The target is ribonuclease VapC from Pseudomonadota.

Target sequence: MILLDTSVWIDHFRQKDAQVAAILQSGLALTHPFVIGELACGSLKSRTSILGLLGTLPQARAAREHEALFFIDRHKLMGQGIGYIDAHLLAATALTEGAKLWTRDKRLGALAQRLELAYLKAAH

Starting antibody Fv, with heavy (HC) and light (LC) chains each numbered sequentially: VH: QITLKESGPTLVKPTQTLTLTCTFSGFSIDTDLIAASWIRQPPGKALEWLASIFDFGLPLNNPSLKSRLTVTKDTSKNQVVLTMTNMDPVDTATYYCARLLILESGTVFFDIWGQGTLVTVSS VL: DIQMTQSPSSLSTSVGDRVTITCRASQDIRKNLAWYQQKPGKAPKLLIYAASTLQSGVASRFSGSGSGTDFTFTISSLQPEDVATYFCQQGYRFPATFGQGTKLEIK

All structures, and every gain or loss of binding, are computed rather than measured.

The first variant carries HC F54L, F56M and I102L. Predicted outcome: loss of affinity. The mutations remove two aromatic rings from CDR-H2 and shift the branch point of a CDR-H3 side chain. Neither this variant nor the start can be placed reliably on the target, so contacts cannot explain the loss. The start remains the incumbent.

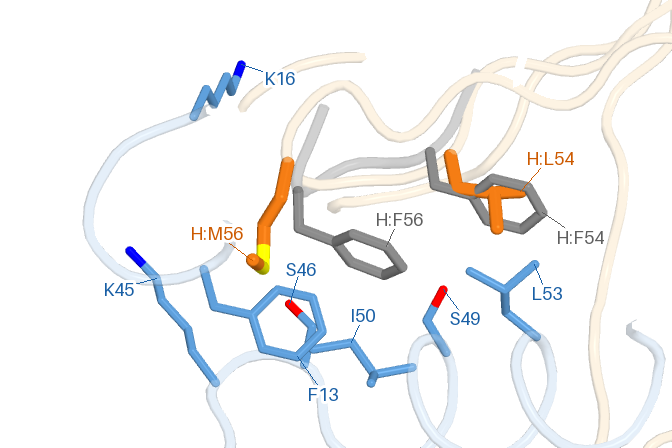
HC F56M and F54L near target F13, S49, I50 and L53, with old side chains in gray, new ones in orange and target residues in blue. In every panel, a dashed line is a polar contact in that particular model; some don't hold up in repeat predictions, and the text doesn't count them.

Carrying HC F56Y, HC I102V and LC Y92Q, the binder is predicted to bind far better than the incumbent. It now has a defined pose. In CDR-H2, HC Y56 rests against target F13, K45 and I50, with hydrogen bonds from its hydroxyl to the target K45 backbone and from its own backbone to target H12. In CDR-H3, HC V102 lies against target S49 and G52, while LC Q92 in CDR-L3 only grazes target T56. The tyrosine has the richest contacts, though its contribution is not isolated. All three mutations carry forward.

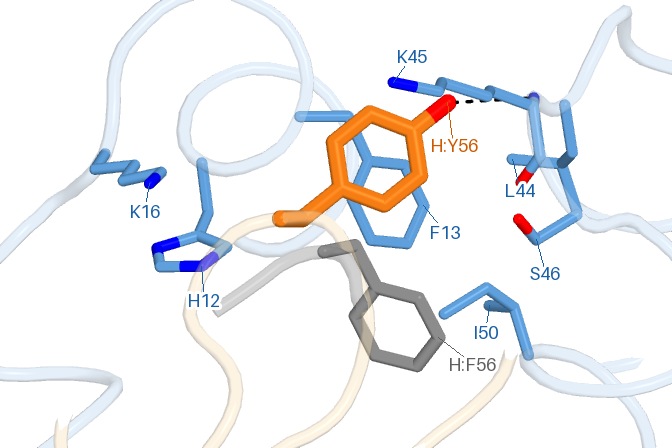
HC F56Y near target H12, F13, K45 and I50.

When HC Y56K and LC F94Y are introduced into the incumbent, modelled binding is greatly weakened. No reliable pose remains. A flexible, charged lysine is plausibly a poor substitute for a ring beside target F13 and I50. However, LC F94, which meets target T56 from CDR-L3, changes too and may share the blame.

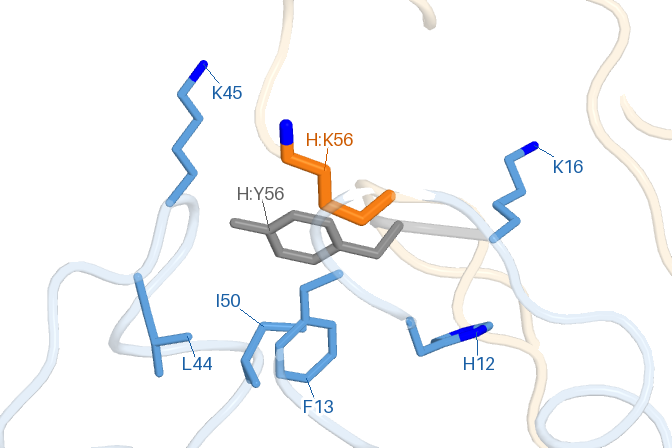
HC Y56K near target H12, F13, K45 and I50.

Given HC Y56T and LC F94L, the binder is expected to bind much worse. Threonine keeps a hydroxyl but lacks tyrosine's reach and flat face, and leucine replaces the ring beside target T56. Lost aromatic packing is a reasonable inference, but the variant's placement is too uncertain to confirm it.

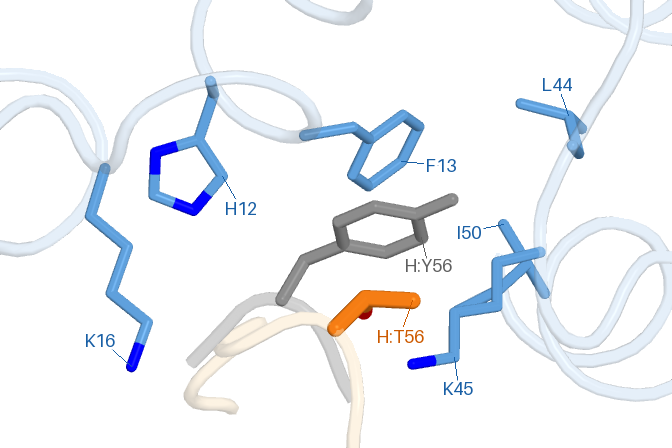
HC Y56T near target H12, F13, K45 and I50.

The next variant pairs HC Y56S with HC G106Y. Predicted outcome: a large loss of affinity. Again the pose is unresolved. Serine is probably too small to cover target F13 and I50. In CDR-H3, HC G106 just brushes target G52 and T56, and a tyrosine there may be hard to accommodate.

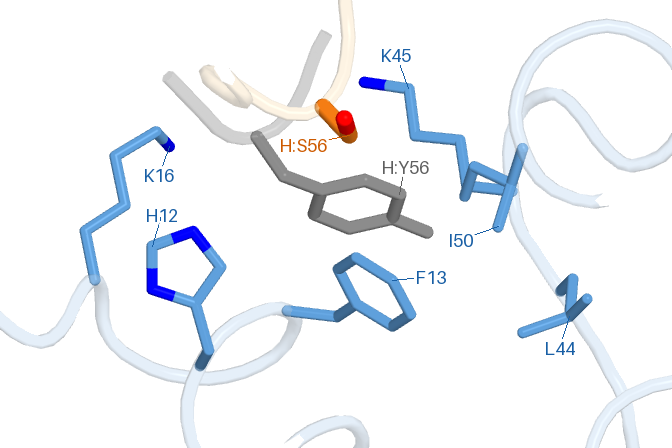
HC Y56S near target H12, F13, K45 and I50.

With HC N61D and LC F94Y, the binder's predicted binding is impaired relative to the incumbent. HC D61 in CDR-H2 touches target Q25 as the asparagine does. LC Y94 stays against target T56 and adds a hydrogen bond between their backbones, but HC P59 loses contact with target L24. That lost nonpolar contact or the new charge may outweigh the added bond. Neither mutation is kept.

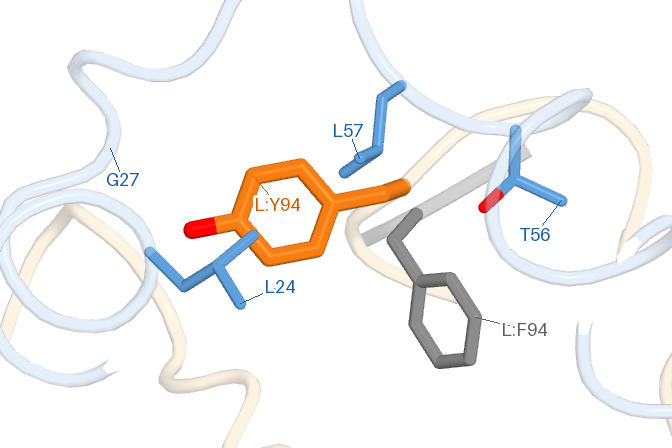
LC F94Y near target L24, G27, T56 and L57.

Introducing HC Y56E and P59W into the incumbent sharply weakens computed binding. The glutamate makes no lasting contact, forfeiting the tyrosine's packing and hydrogen bonds. HC P59 touches target A21, L24 and Q25, whereas the larger tryptophan keeps only Q25. The HC G57 backbone gains a hydrogen bond to target H12, but HC L58 comes away from target W9, H12 and L24. Together the mutations appear to unseat much of CDR-H2.

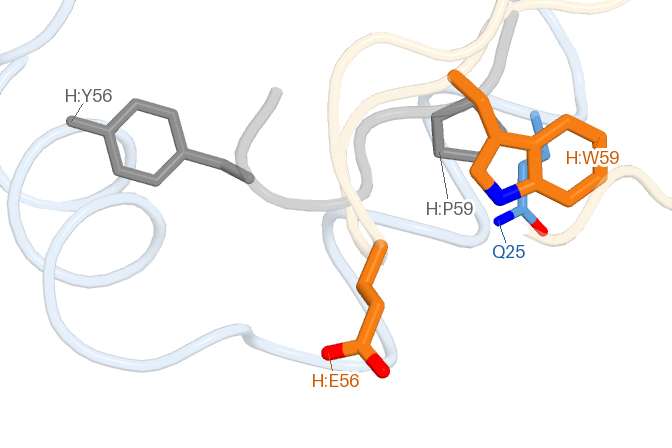
HC Y56E and P59W with target Q25, the old binder overlaid on the new pose.

If the binder receives HC D30E, I34V and Y56A, it is expected to bind far worse. In the incumbent's CDR-H1, HC D30 skims target K45 and HC I34 lies against target S49. Both change conservatively, so removal of the ring at HC 56 is the likeliest cause, although there is no dependable pose to inspect.

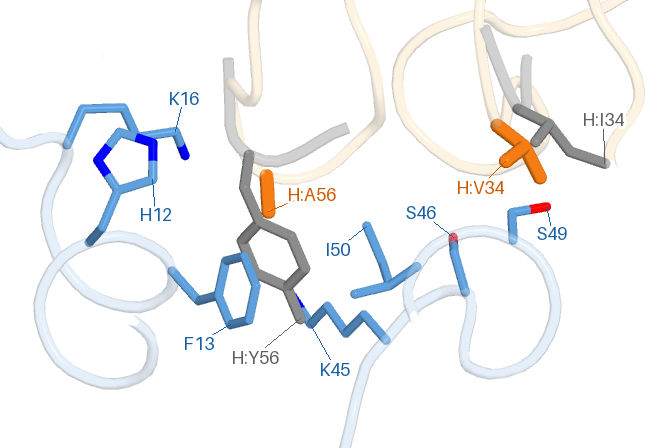
HC Y56A and I34V near target F13, K45, S49 and I50.

Another variant combines HC Y56F and E104L. Predicted outcome: a steep loss of affinity. The binder has no settled placement. Phenylalanine keeps the ring but lacks the hydroxyl that bonds to the target K45 backbone, while leucine removes a CDR-H3 charge beside target T48. Either could be responsible, and the incumbent stands.

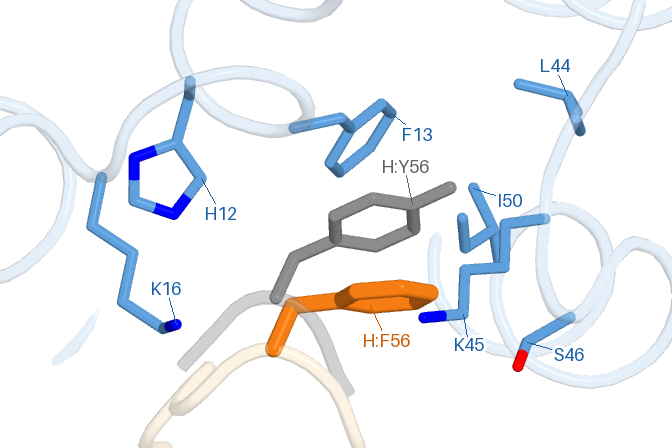
HC Y56F near target H12, F13, K45 and I50.

Carrying HC L33G and V102I, the binder is greatly improved in predicted binding. HC L33 in CDR-H1 has no stable target contact, whereas the glycine's backbone hydrogen-bonds to target S49. The pose shifts, and neighbouring HC D32 now meets target S46 and bonds to the backbone of target R47 and T48. HC I102 touches target G52 but gives up the valine's contact with S49.

The shift also costs HC F54 its contact with target L53, and HC Y56 its hydrogen bonds to target H12 and K45. A plausible reading is that glycine lets CDR-H1 approach the start of a target helix, where exposed backbone NH groups suit an aspartate, but the mutations are not tested separately. Both carry forward.

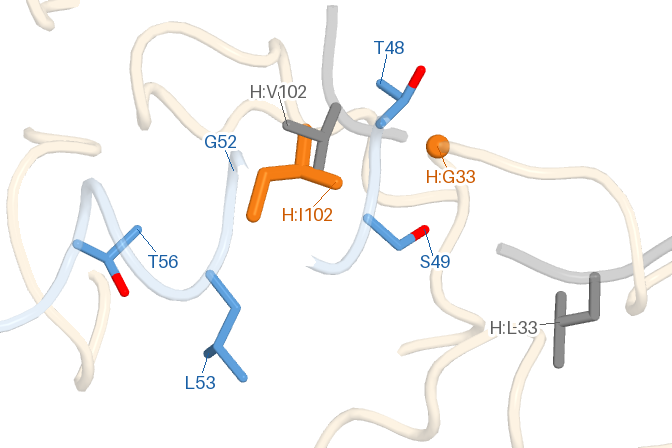
HC V102I and L33G near target T48, S49, G52 and L53.

When HC Y56F and LC N32R enter this incumbent, modelled binding improves. HC F56 keeps the tyrosine's contacts with target S46, S49 and I50 and adds F13. In CDR-L1, the long LC R32 side chain hydrogen-bonds to the target G55 backbone, where asparagine makes no persistent contact. HC F54, L58 and I102 gain packing against target L53, A21 and S49 respectively, while HC E104 leaves target T48.

HC Y56F fares differently here than alongside HC E104L. The hydroxyl may be dispensable now that it no longer bonds to target K45, or the partner mutation may make the difference. This variant becomes the incumbent.

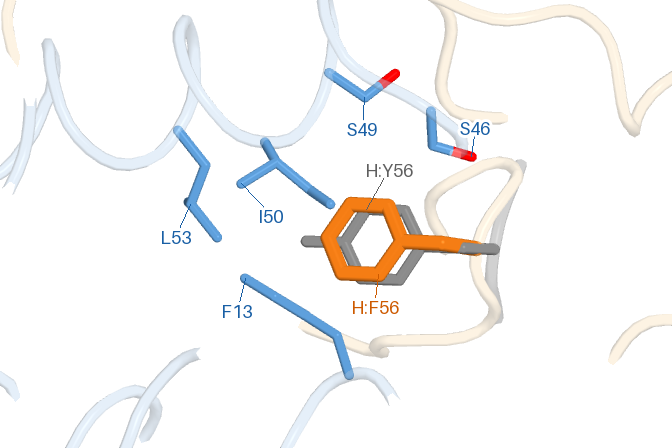
HC Y56F near target F13, S46, S49 and I50.

Given HC G33N and E104Y, the binder is expected to bind much worse. HC N33 adds contacts and hydrogen bonds around target S46, T48 and S49, and the HC P59 backbone bonds to target Q25. But HC D32 trades its hydrogen bonds with target R47 and T48 for a salt bridge to target K45. HC Y104 lies against target T48 and L51, without the glutamate's salt bridge to R47. The new contacts apparently cannot replace those the two acidic residues make at the helix start.

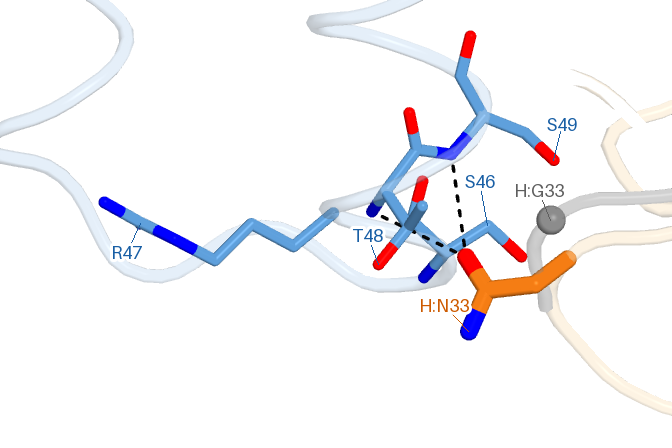
HC G33N near target S46, R47, T48 and S49.

The next variant has HC F56H and N61T. Predicted outcome: essentially no change in affinity. Histidine retains target S46 but loses F13, S49 and I50. Threonine keeps the backbone hydrogen bond to target Q25 and adds one through its side chain. HC E104 and LC R93 also pick up target T48 and T56 respectively. Gains and losses may cancel, and the incumbent is retained.

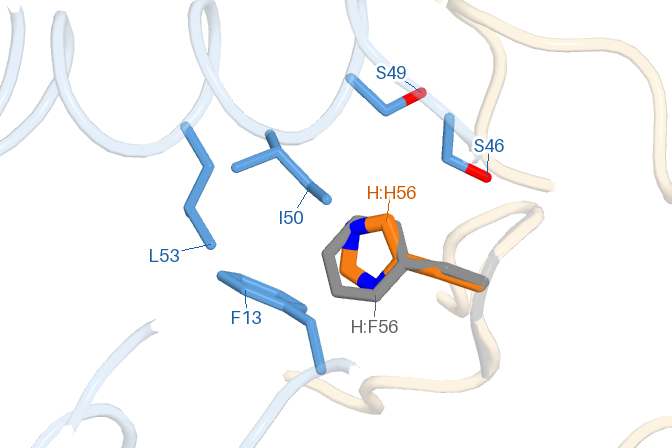
HC F56H near target F13, S46, S49 and I50.

With HC G33H and I102N, the binder is severely impaired in computed binding. Histidine touches and hydrogen-bonds to target S46, but the glycine's bond to target S49 is gone. Polar HC N102 loses the isoleucine's hold on target S49 and G52. The pose moves, and although CDR-H2 gains contacts with target W9, H12 and S46, HC D32 again loses its bonds to the target R47 and T48 backbone. Crowding at HC 33 and lost packing at HC 102 could both contribute.

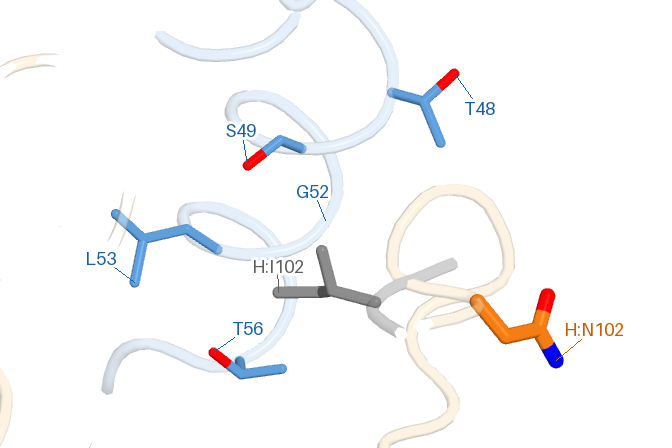
HC I102N near target S49, G52, L53 and T56.

The best design overall is the incumbent formed by HC Y56F and LC N32R, and it is predicted to bind far better than the start, with a confidently modelled interface. Because HC F56 and I102 have returned to their starting identities, its net mutations are HC L33G, LC N32R and LC Y92Q.

Final sequence: VH: QITLKESGPTLVKPTQTLTLTCTFSGFSIDTDGIAASWIRQPPGKALEWLASIFDFGLPLNNPSLKSRLTVTKDTSKNQVVLTMTNMDPVDTATYYCARLLILESGTVFFDIWGQGTLVTVSS VL: DIQMTQSPSSLSTSVGDRVTITCRASQDIRKRLAWYQQKPGKAPKLLIYAASTLQSGVASRFSGSGSGTDFTFTISSLQPEDVATYFCQQGQRFPATFGQGTKLEIK

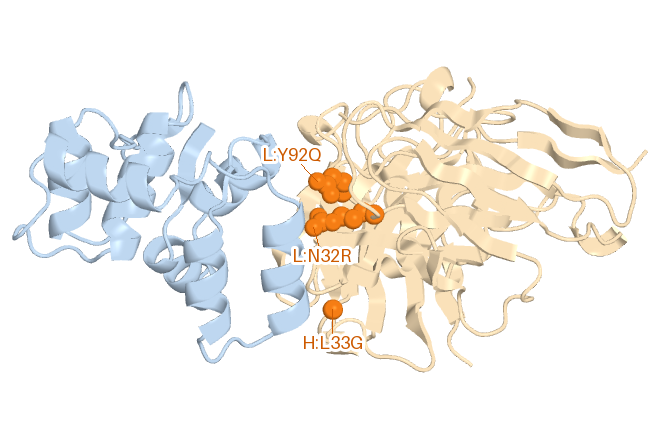
The final complex, with the target in pale blue, the binder in pale orange and side chains that differ from the start as orange spheres.

The predictions favor a binder anchored at the helix beginning around target R47. HC D32 bonds to the backbone there, HC G33 to target S49, and HC D55 to target S46 and S49, while HC E104 pairs with target R47. This suggests keeping those three acidic side chains, along with glycine at HC 33.

Around that polar anchor, they favor nonpolar packing: aromatic HC F54 and F56 against target L53, F13 and I50, isoleucine or valine at HC 102 over target G52, HC L58 and L60 against target L24, and LC F94 against target T56. LC R32 and R93 reach target G55 and P58, and a neutral polar residue at HC 61 suits target Q25.

They disfavor larger residues at HC 33, small or charged ones at HC 56, asparagine at HC 102 and removal of the acid at HC 104, though each of these is tested only alongside other mutations. Extra contacts are not expected to help if they displace HC D32 from the target backbone.